# Substitutions in a minibinder against a Chromatiaceae Tat pathway signal sequence domain protein

The target was a Tat pathway signal sequence domain protein from Chromatiaceae.

Target sequence: MLAMGAGLAPMVSSADGQLGIELNKLEQRGGSCIAYLVFDNATGLAFDALQLELILFDTDGLILRRLTLDAAPIRRDKLSVKLFEVTAMPCGSLGRILVNDLVRCTVAEAPRERCLDKITPSSRMAVELIK

Starting binder: MKYELLSAKVIEDEGGQLFLIIRLEDENGNELRFVDSDIEEPLETQEAIEEKAFEVLREKGITNVEIR

Predicted structure:
């Protein structure tokens, strides 16, 4: 039991092959809600293209917005913070964010099949980030 | 594909890091967002922000962009 459980130990060889995407903060700036995403790239590979189709749901589960976020580049040797703005949106109205699809996903200049399987969403907020 | 630039702005987080936020709309009405975190100093005018936005978009292969 040297590894002490998948992904739980500090510095376990960690969940190899996973790109963690954490909803870290929601910040109200005027009429807009700013979402901060932290990308923790444990895949060992850089993502040269990464476009996330996001579906935003209100607290009653109704769809509020669909948008695509281009989060590239994602470097393998850095924790990356990316953010996006949802205009005309109180942060308190968000209930859930779905990573519906990866519109583009290119690793080392070649498309990578099944990129969505390599994404591990999480959230530090009451708003969930799921796939 | 033809795009329309909906907005470009710079946001600074509490640690002082600058993010360029670009919103585009394609000809089908789909909204596409870009974020660039490699901005080292504040851009002082909207014109400068938009010039940087076009530079970022060009680097991503997006050149058929009009300003609304």

All structures and effects on binding described here were computational predictions, not measurements.

Step 1. Ser37Ile + Lys60Arg was tried on the starting binder, the first baseline. Ser37, in a loop, grazed target Lys82, while Lys60, on the helix, formed a salt bridge with target Asp70 and a hydrogen bond to the backbone of Ala72. When introduced into this binder, the pair severely impaired predicted binding and was dropped. The model could not place the variant with confidence, leaving no contacts to show which substitution was responsible.

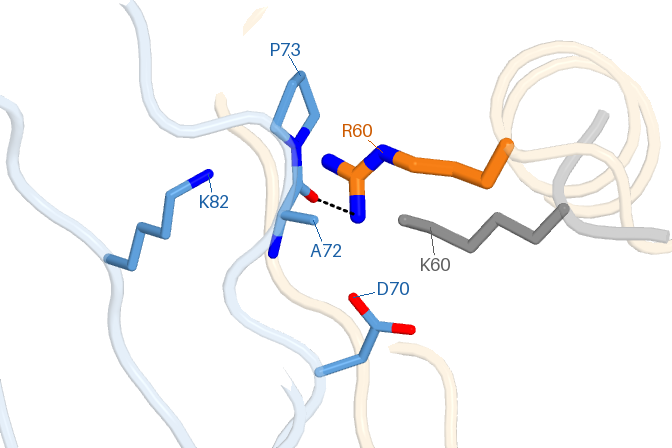
Lys60Arg near target Asp70, Ala72, Pro73 and Lys82, with the old side chain gray, the new one orange and target residues blue. These views use one predicted model apiece and draw its polar contacts as dashes; the text follows the consensus of the predictions, so the two can differ.

Step 2. Glu12Lys + Asp13Tyr changed the first strand, where the Glu12 backbone hydrogen-bonded to target Arg29 and Asp13 lay against target Tyr36. In this model, the pair appeared to leave the binder far worse at binding, and the baseline stayed. No reliable complex emerged. A bulky tyrosine may have been hard to fit beside the target's Tyr36, but that remained a guess.

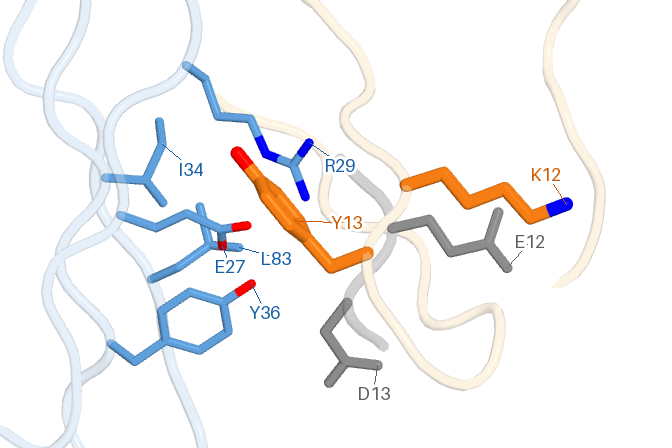
Glu12Lys and Asp13Tyr near target Arg29, Ile34 and Tyr36.

Step 3. Asp13Asn + Phe34His altered the residue against target Tyr36 and a third-strand ring resting on target Asp70. The model expected binding to rise sharply, and the variant became the baseline. Asn13 stayed on Tyr36, but the pose shifted. His34 took over the backbone hydrogen bonds that Arg33 had made with target Thr68 and Asp70, and packed against target Leu67, Leu69, Phe84 and Glu85. The binder's Arg33 moved away from the like-charged target Arg65 into a salt bridge with Asp70. This one-residue slip in strand pairing may have helped by relocating the arginine, though neither substitution was tested alone.

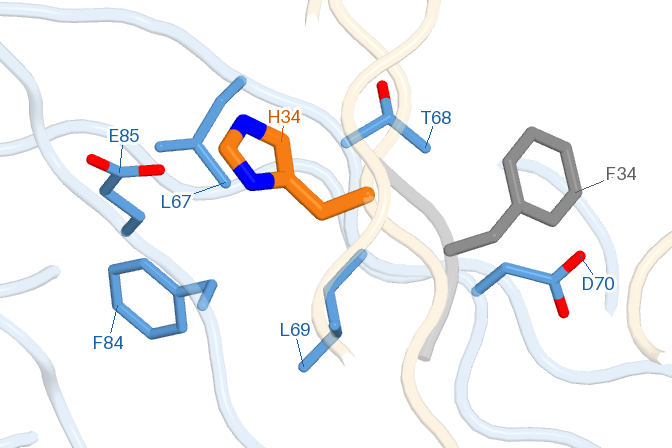
Phe34His near target Leu67, Thr68, Leu69, Asp70, Phe84 and Glu85.

Step 4. Glu12Lys + Arg33Gln replaced the residue whose backbone bonded to target Arg29 and the arginine now paired with target Asp70. Carrying both, the binder formed a much stronger predicted interaction than the baseline, which it replaced. Lys12 kept the bond to Arg29, and the strand pairing slipped back. Gln33 made the backbone bonds to target Thr68 and Asp70, packed on Phe84 and hydrogen-bonded to the backbone of Glu85. Neutral glutamine plausibly suited this site because it could bond there without bringing positive charge near target Arg65, although the credit could not be divided. Lys12 was evidently tolerated here, which cast more suspicion on Tyr13 in step 2.

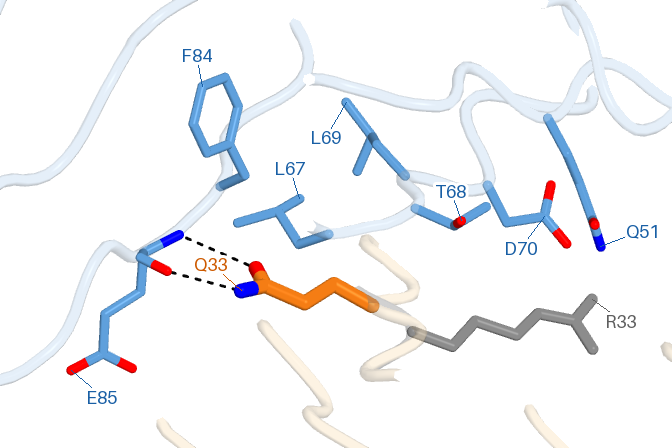
Arg33Gln near target Thr68, Asp70, Phe84 and Glu85.

Step 5. Asn13Pro + Glu31Arg changed the contact with target Tyr36 and a third-strand residue that packed on target Leu67 and paired with the Thr68 backbone. Introducing the pair impaired predicted binding, so it was set aside. Pro13 still touched Tyr36, and Arg31 kept the backbone bond but lost Leu67. The binder's Arg23 also left target Glu85. Reversing the charge near target Arg66 may have been unfavorable, as may placing proline in a strand.

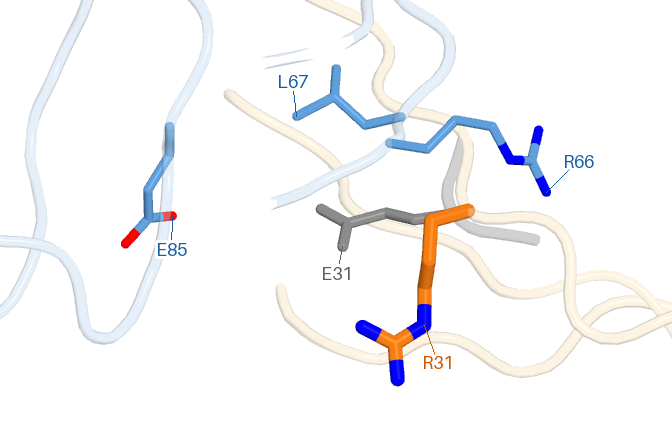
Glu31Arg near target Arg66, Leu67 and Glu85.

Step 6. Ile11Asp + Asn30Ile replaced a first-strand residue packed against target Arg29 and Leu83 and a third-strand residue with no consistent contact. In the model, the binder came out far worse at binding, and the baseline was kept. It docked differently, with Asp11 near the like-charged target Asp70 and Ile30 only brushing target Val81 and Leu83. Exchanging a hydrophobic contact for a charge probably undermined the original pose.

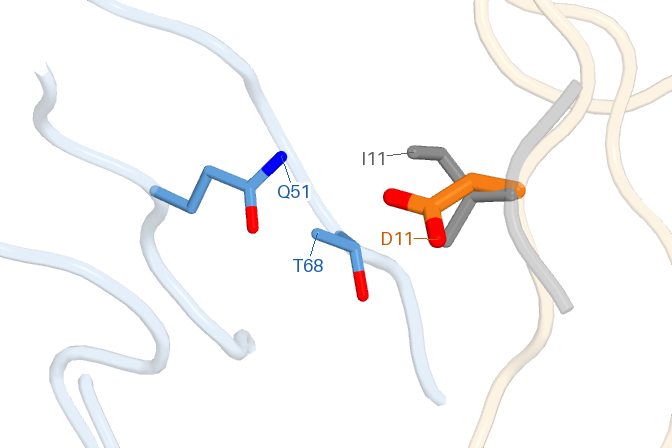
Ile11Asp near target Gln51 and Thr68, with the two binders superimposed.

Step 7. Phe19Tyr + Ile21Thr changed the second strand, where Phe19 covered target Val81 and Leu83, and Ile21 met target Leu83 and Glu85. The model expected binding to fall, and neither was retained. Tyr19 kept its partners and also reached target Tyr36, while the smaller Thr21 lost Glu85. Both substitutions put hydroxyl groups against a largely hydrophobic patch, which may have outweighed the added contact.

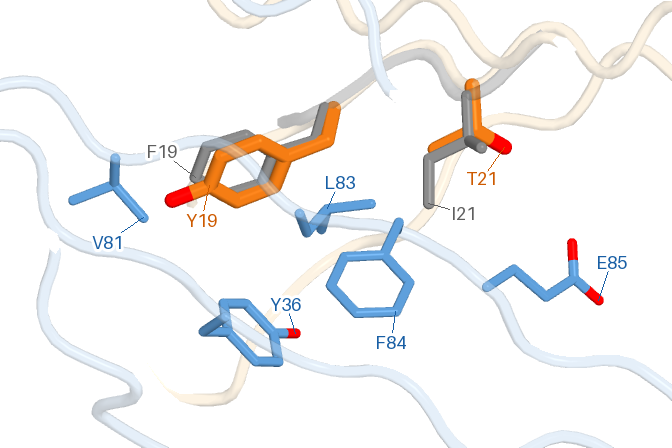
Phe19Tyr and Ile21Thr near target Tyr36, Val81, Leu83 and Glu85.

Step 8. Lys9Glu + Lys60Leu replaced two lysines that formed salt bridges, Lys9 with target Glu85 and Lys60 with target Asp70. With these substitutions, the modelled interaction was weaker than that of the baseline, which stood. Glu9 placed a negative charge beside Glu85, and Leu60 hardly reached Asp70 and made no bond to the target's Ala72 backbone. Losing the positive partners of both acids was the likely cost.

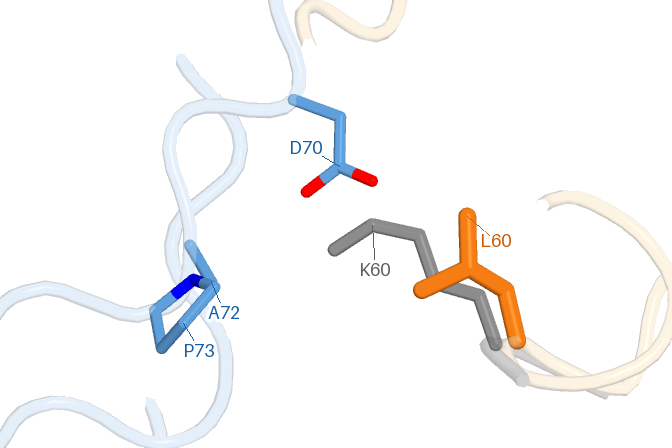
Lys60Leu near target Asp70, Ala72 and Pro73.

Step 9. Arg23Lys + Lys60Asn altered a second-strand residue lying on target Glu85 and Thr87, along with the helix lysine bonded to target Asp70 and Ala72. In this binder, the pair was predicted to impair binding and was not kept. Lys23 gained a salt bridge and a hydrogen bond with Glu85 but gave up Thr87. Asn60 only skimmed target Ala72 and Pro73. Being short and neutral, it could not replace the bridge to Asp70, and the new bonds at position 23 apparently did not compensate.

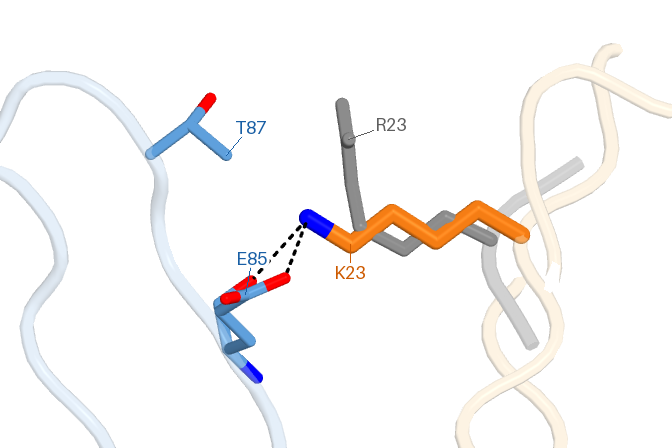
Arg23Lys near target Glu85 and Thr87.

Step 10. Lys12Trp + Asn13Met returned to the residues touching target Arg29 and Tyr36. In this model, the pair appeared to leave the binder no better or worse at binding, so the baseline was unchanged. Both contacts survived. Position 12 bonded through its backbone, which may explain why even tryptophan fitted, and the flexible methionine brought no evident advantage against Tyr36.

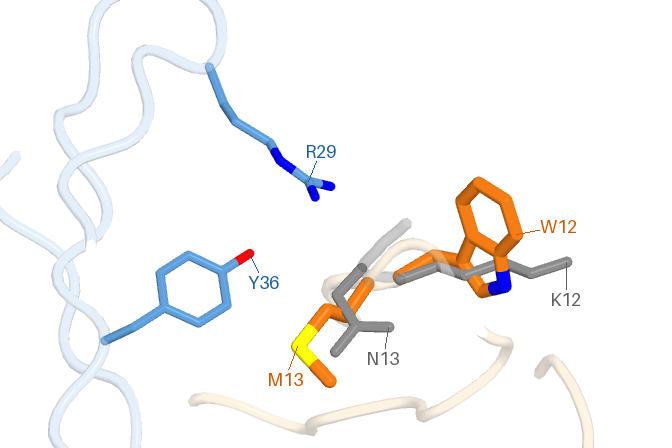
Lys12Trp and Asn13Met near target Arg29 and Tyr36.

Step 11. Asn13Asp + His34Phe reversed step 3. Asn13 lay on target Tyr36, and His34 by now packed on and hydrogen-bonded to target Asp70. The model expected binding to rise, and this variant became the baseline, retaining Lys12 and Gln33. Asp13 and Phe34 touched the same partners, without the histidine's hydrogen bond, so the contacts did not explain the gain. The benefit in step 3 had apparently depended on the surrounding sequence, perhaps on Arg33.

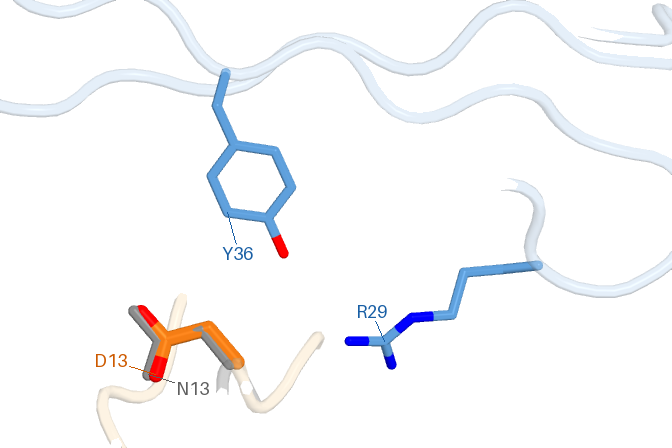
Asn13Asp near target Arg29 and Tyr36.

Step 12. Asp13Ser + Glu31Pro changed the residue on target Tyr36 and the one against target Leu67 and Thr68. Carrying these, the binder formed a weaker predicted interaction than the baseline, and they were discarded. Both positions kept their contacts, Pro31 presumably bonding through its carbonyl, though the binder's Arg23 lost its packing on target Glu85. The cause was unclear, but removing two acids near the target's arginines or straining the strand with proline could have contributed.

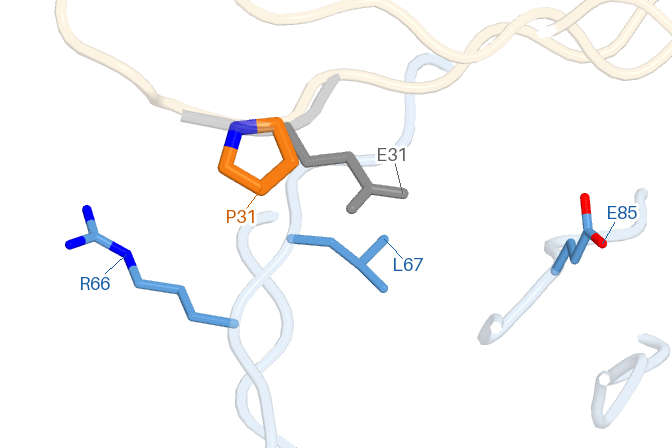
Glu31Pro near target Arg66, Leu67 and Glu85.

Step 13. Glu31Phe + Gln33Arg replaced both residues that paired with the target backbone at Thr68 and Asp70; their side chains had touched target Leu67 and Phe84, respectively. Together they greatly impaired predicted binding, and the baseline remained. No dependable pose was found. Earlier designs had docked with Arg33, so it was unlikely to be the whole cause. Restoring its positive charge while removing a nearby acid may have been too much beside target Arg65 and Arg66.

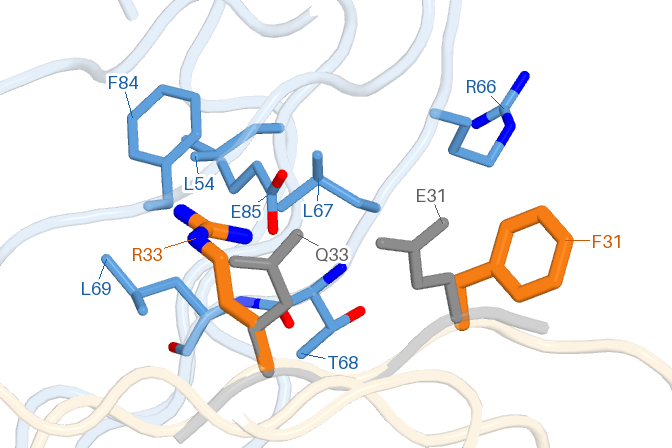
Glu31Phe and Gln33Arg near target Arg66, Leu67, Thr68 and Phe84, with the two designs superimposed.

Step 14. Lys12Arg + Glu31Arg altered the backbone partner of target Arg29 and the glutamate on target Leu67 and Thr68. In the model, the pair left the binder worse at binding, and it was rejected. Both backbone bonds persisted, but Arg31 lost Leu67 and the binder's Arg23 lost target Glu85, as in step 5. That repetition pointed more toward Arg31 than toward the conservative substitution at position 12.

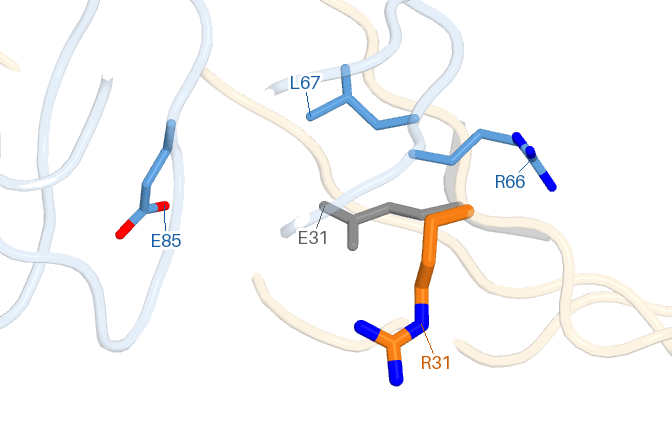
Glu31Arg near target Arg66, Leu67 and Glu85.

Step 15. Leu32Ile + Gln33Phe changed a residue packed on target Thr68 and the glutamine that touched target Phe84 and bonded to the Glu85 backbone. The model expected binding to fall, so the baseline stayed. Ile32 kept Thr68. Phe33 preserved the strand pairing and packed on target Leu67, Phe84 and Glu85, but its ring could not supply glutamine's hydrogen bond. It may also have crowded its neighbors, since the binder's Glu31 lost Leu67 and both Ile21 and Arg23 lost Glu85.

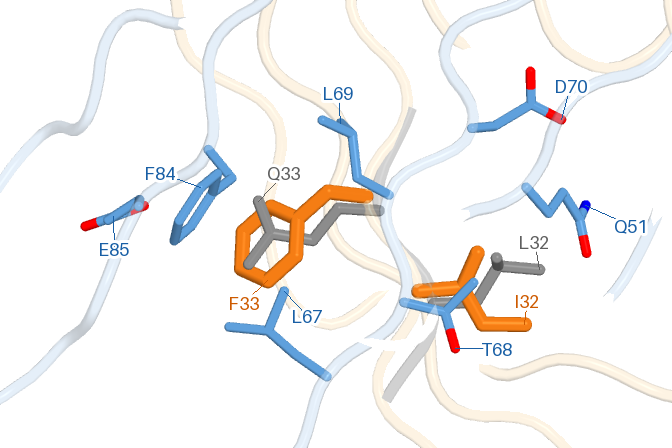
Leu32Ile and Gln33Phe near target Leu67, Thr68, Phe84 and Glu85.

Step 16. Ile11Val + Gln33Leu replaced the isoleucine on target Arg29 and Leu83 and the glutamine bonded to the target's Glu85 backbone. With both, the computed interaction was far weaker than the baseline's, and neither was carried forward. The shorter Val11 made only glancing contacts. Leu33 kept the strand pairing and packed among target Leu67, Leu69 and Phe84, but lacked the bond to Glu85. Looser packing on the first strand probably compounded that loss.

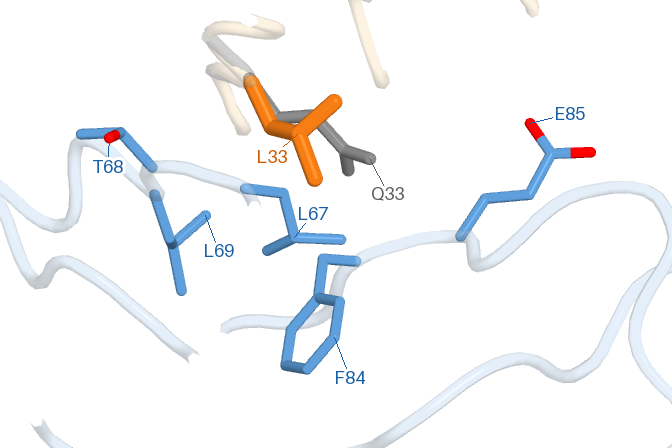
Gln33Leu near target Leu67, Leu69, Phe84 and Glu85.

Step 17. Glu31Tyr + Leu32Thr changed adjacent residues, the first touching target Leu67 and Thr68 and the second packed on Thr68. When introduced, they impaired predicted binding and were dropped. Both still met Thr68, but Tyr31 lost Leu67, and the binder's Arg23 again left target Glu85. That loss accompanied every replacement of Glu31 that gave a reliable pose, suggesting the glutamate helped position the arginine.

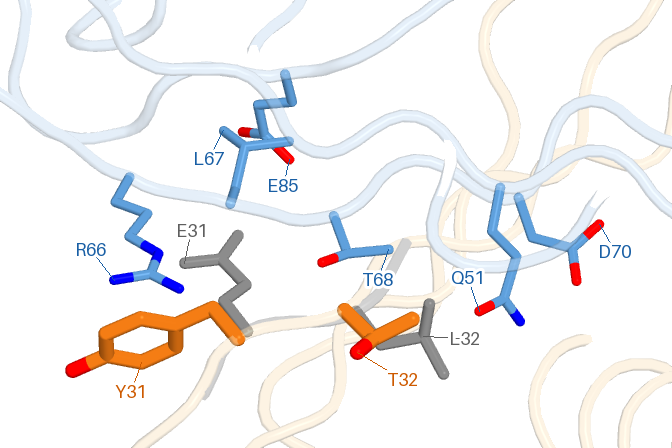
Glu31Tyr and Leu32Thr near target Arg66, Leu67, Thr68 and Glu85.

Step 18. Lys12Ile + Arg23His replaced the residue bonded to target Arg29 and the arginine spanning target Glu85 and Thr87. In this model, the pair appeared to leave the binder worse at binding, and the baseline held. Ile12 kept the backbone bond. His23 hydrogen-bonded to Glu85 but, like Lys23 in step 9, missed Thr87, suggesting that arginine's reach mattered.

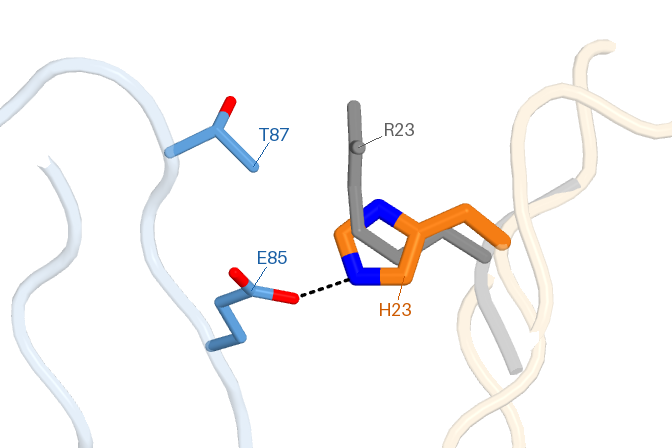
Arg23His near target Glu85 and Thr87.

The best design came from step 11 and differed from the start only by Glu12Lys + Arg33Gln. It had a confidently modelled interface and was predicted to bind far better than the starting binder.

Final binder: MKYELLSAKVIKDEGGQLFLIIRLEDENGNELQFVDSDIEEPLETQEAIEEKAFEVLREKGITNVEIR

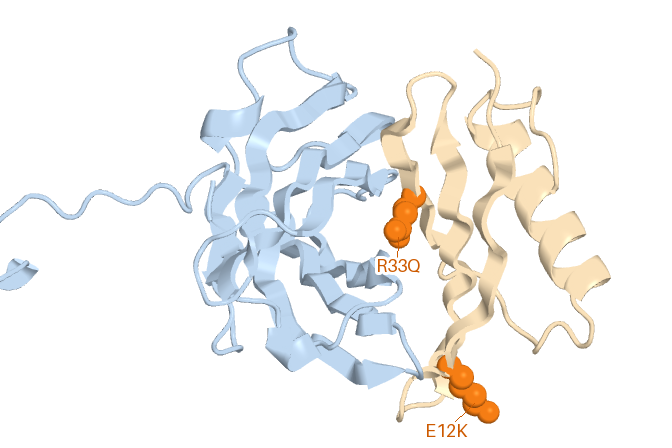
The final complex, with the target pale blue, the binder pale orange and the side chains that differ from the start shown as orange spheres.

Although substitutions were always tested in pairs, the predictions favored a binder whose third strand paired with the target backbone at Thr68 and Asp70. On that strand, they favored glutamate at position 31 and a neutral, hydrogen-bonding glutamine at 33, reaching the target's Glu85 backbone. They also favored hydrophobic Ile11, Phe19 and Ile21 over the patch around target Leu83, with long basic side chains facing the target's acids: Lys9 at Glu85, Arg23 across Glu85 and Thr87, and Lys60 at Asp70. Position 12 bonded through its backbone and accepted varied side chains, while the preferred residues at 13 and 34 depended on context, ending as aspartate and phenylalanine. The predictions argued against smaller or more polar residues on the Leu83 patch, positive charge near target Arg65 and Arg66, purely hydrophobic side chains at 33, and removing the partners of target Asp70 and Glu85.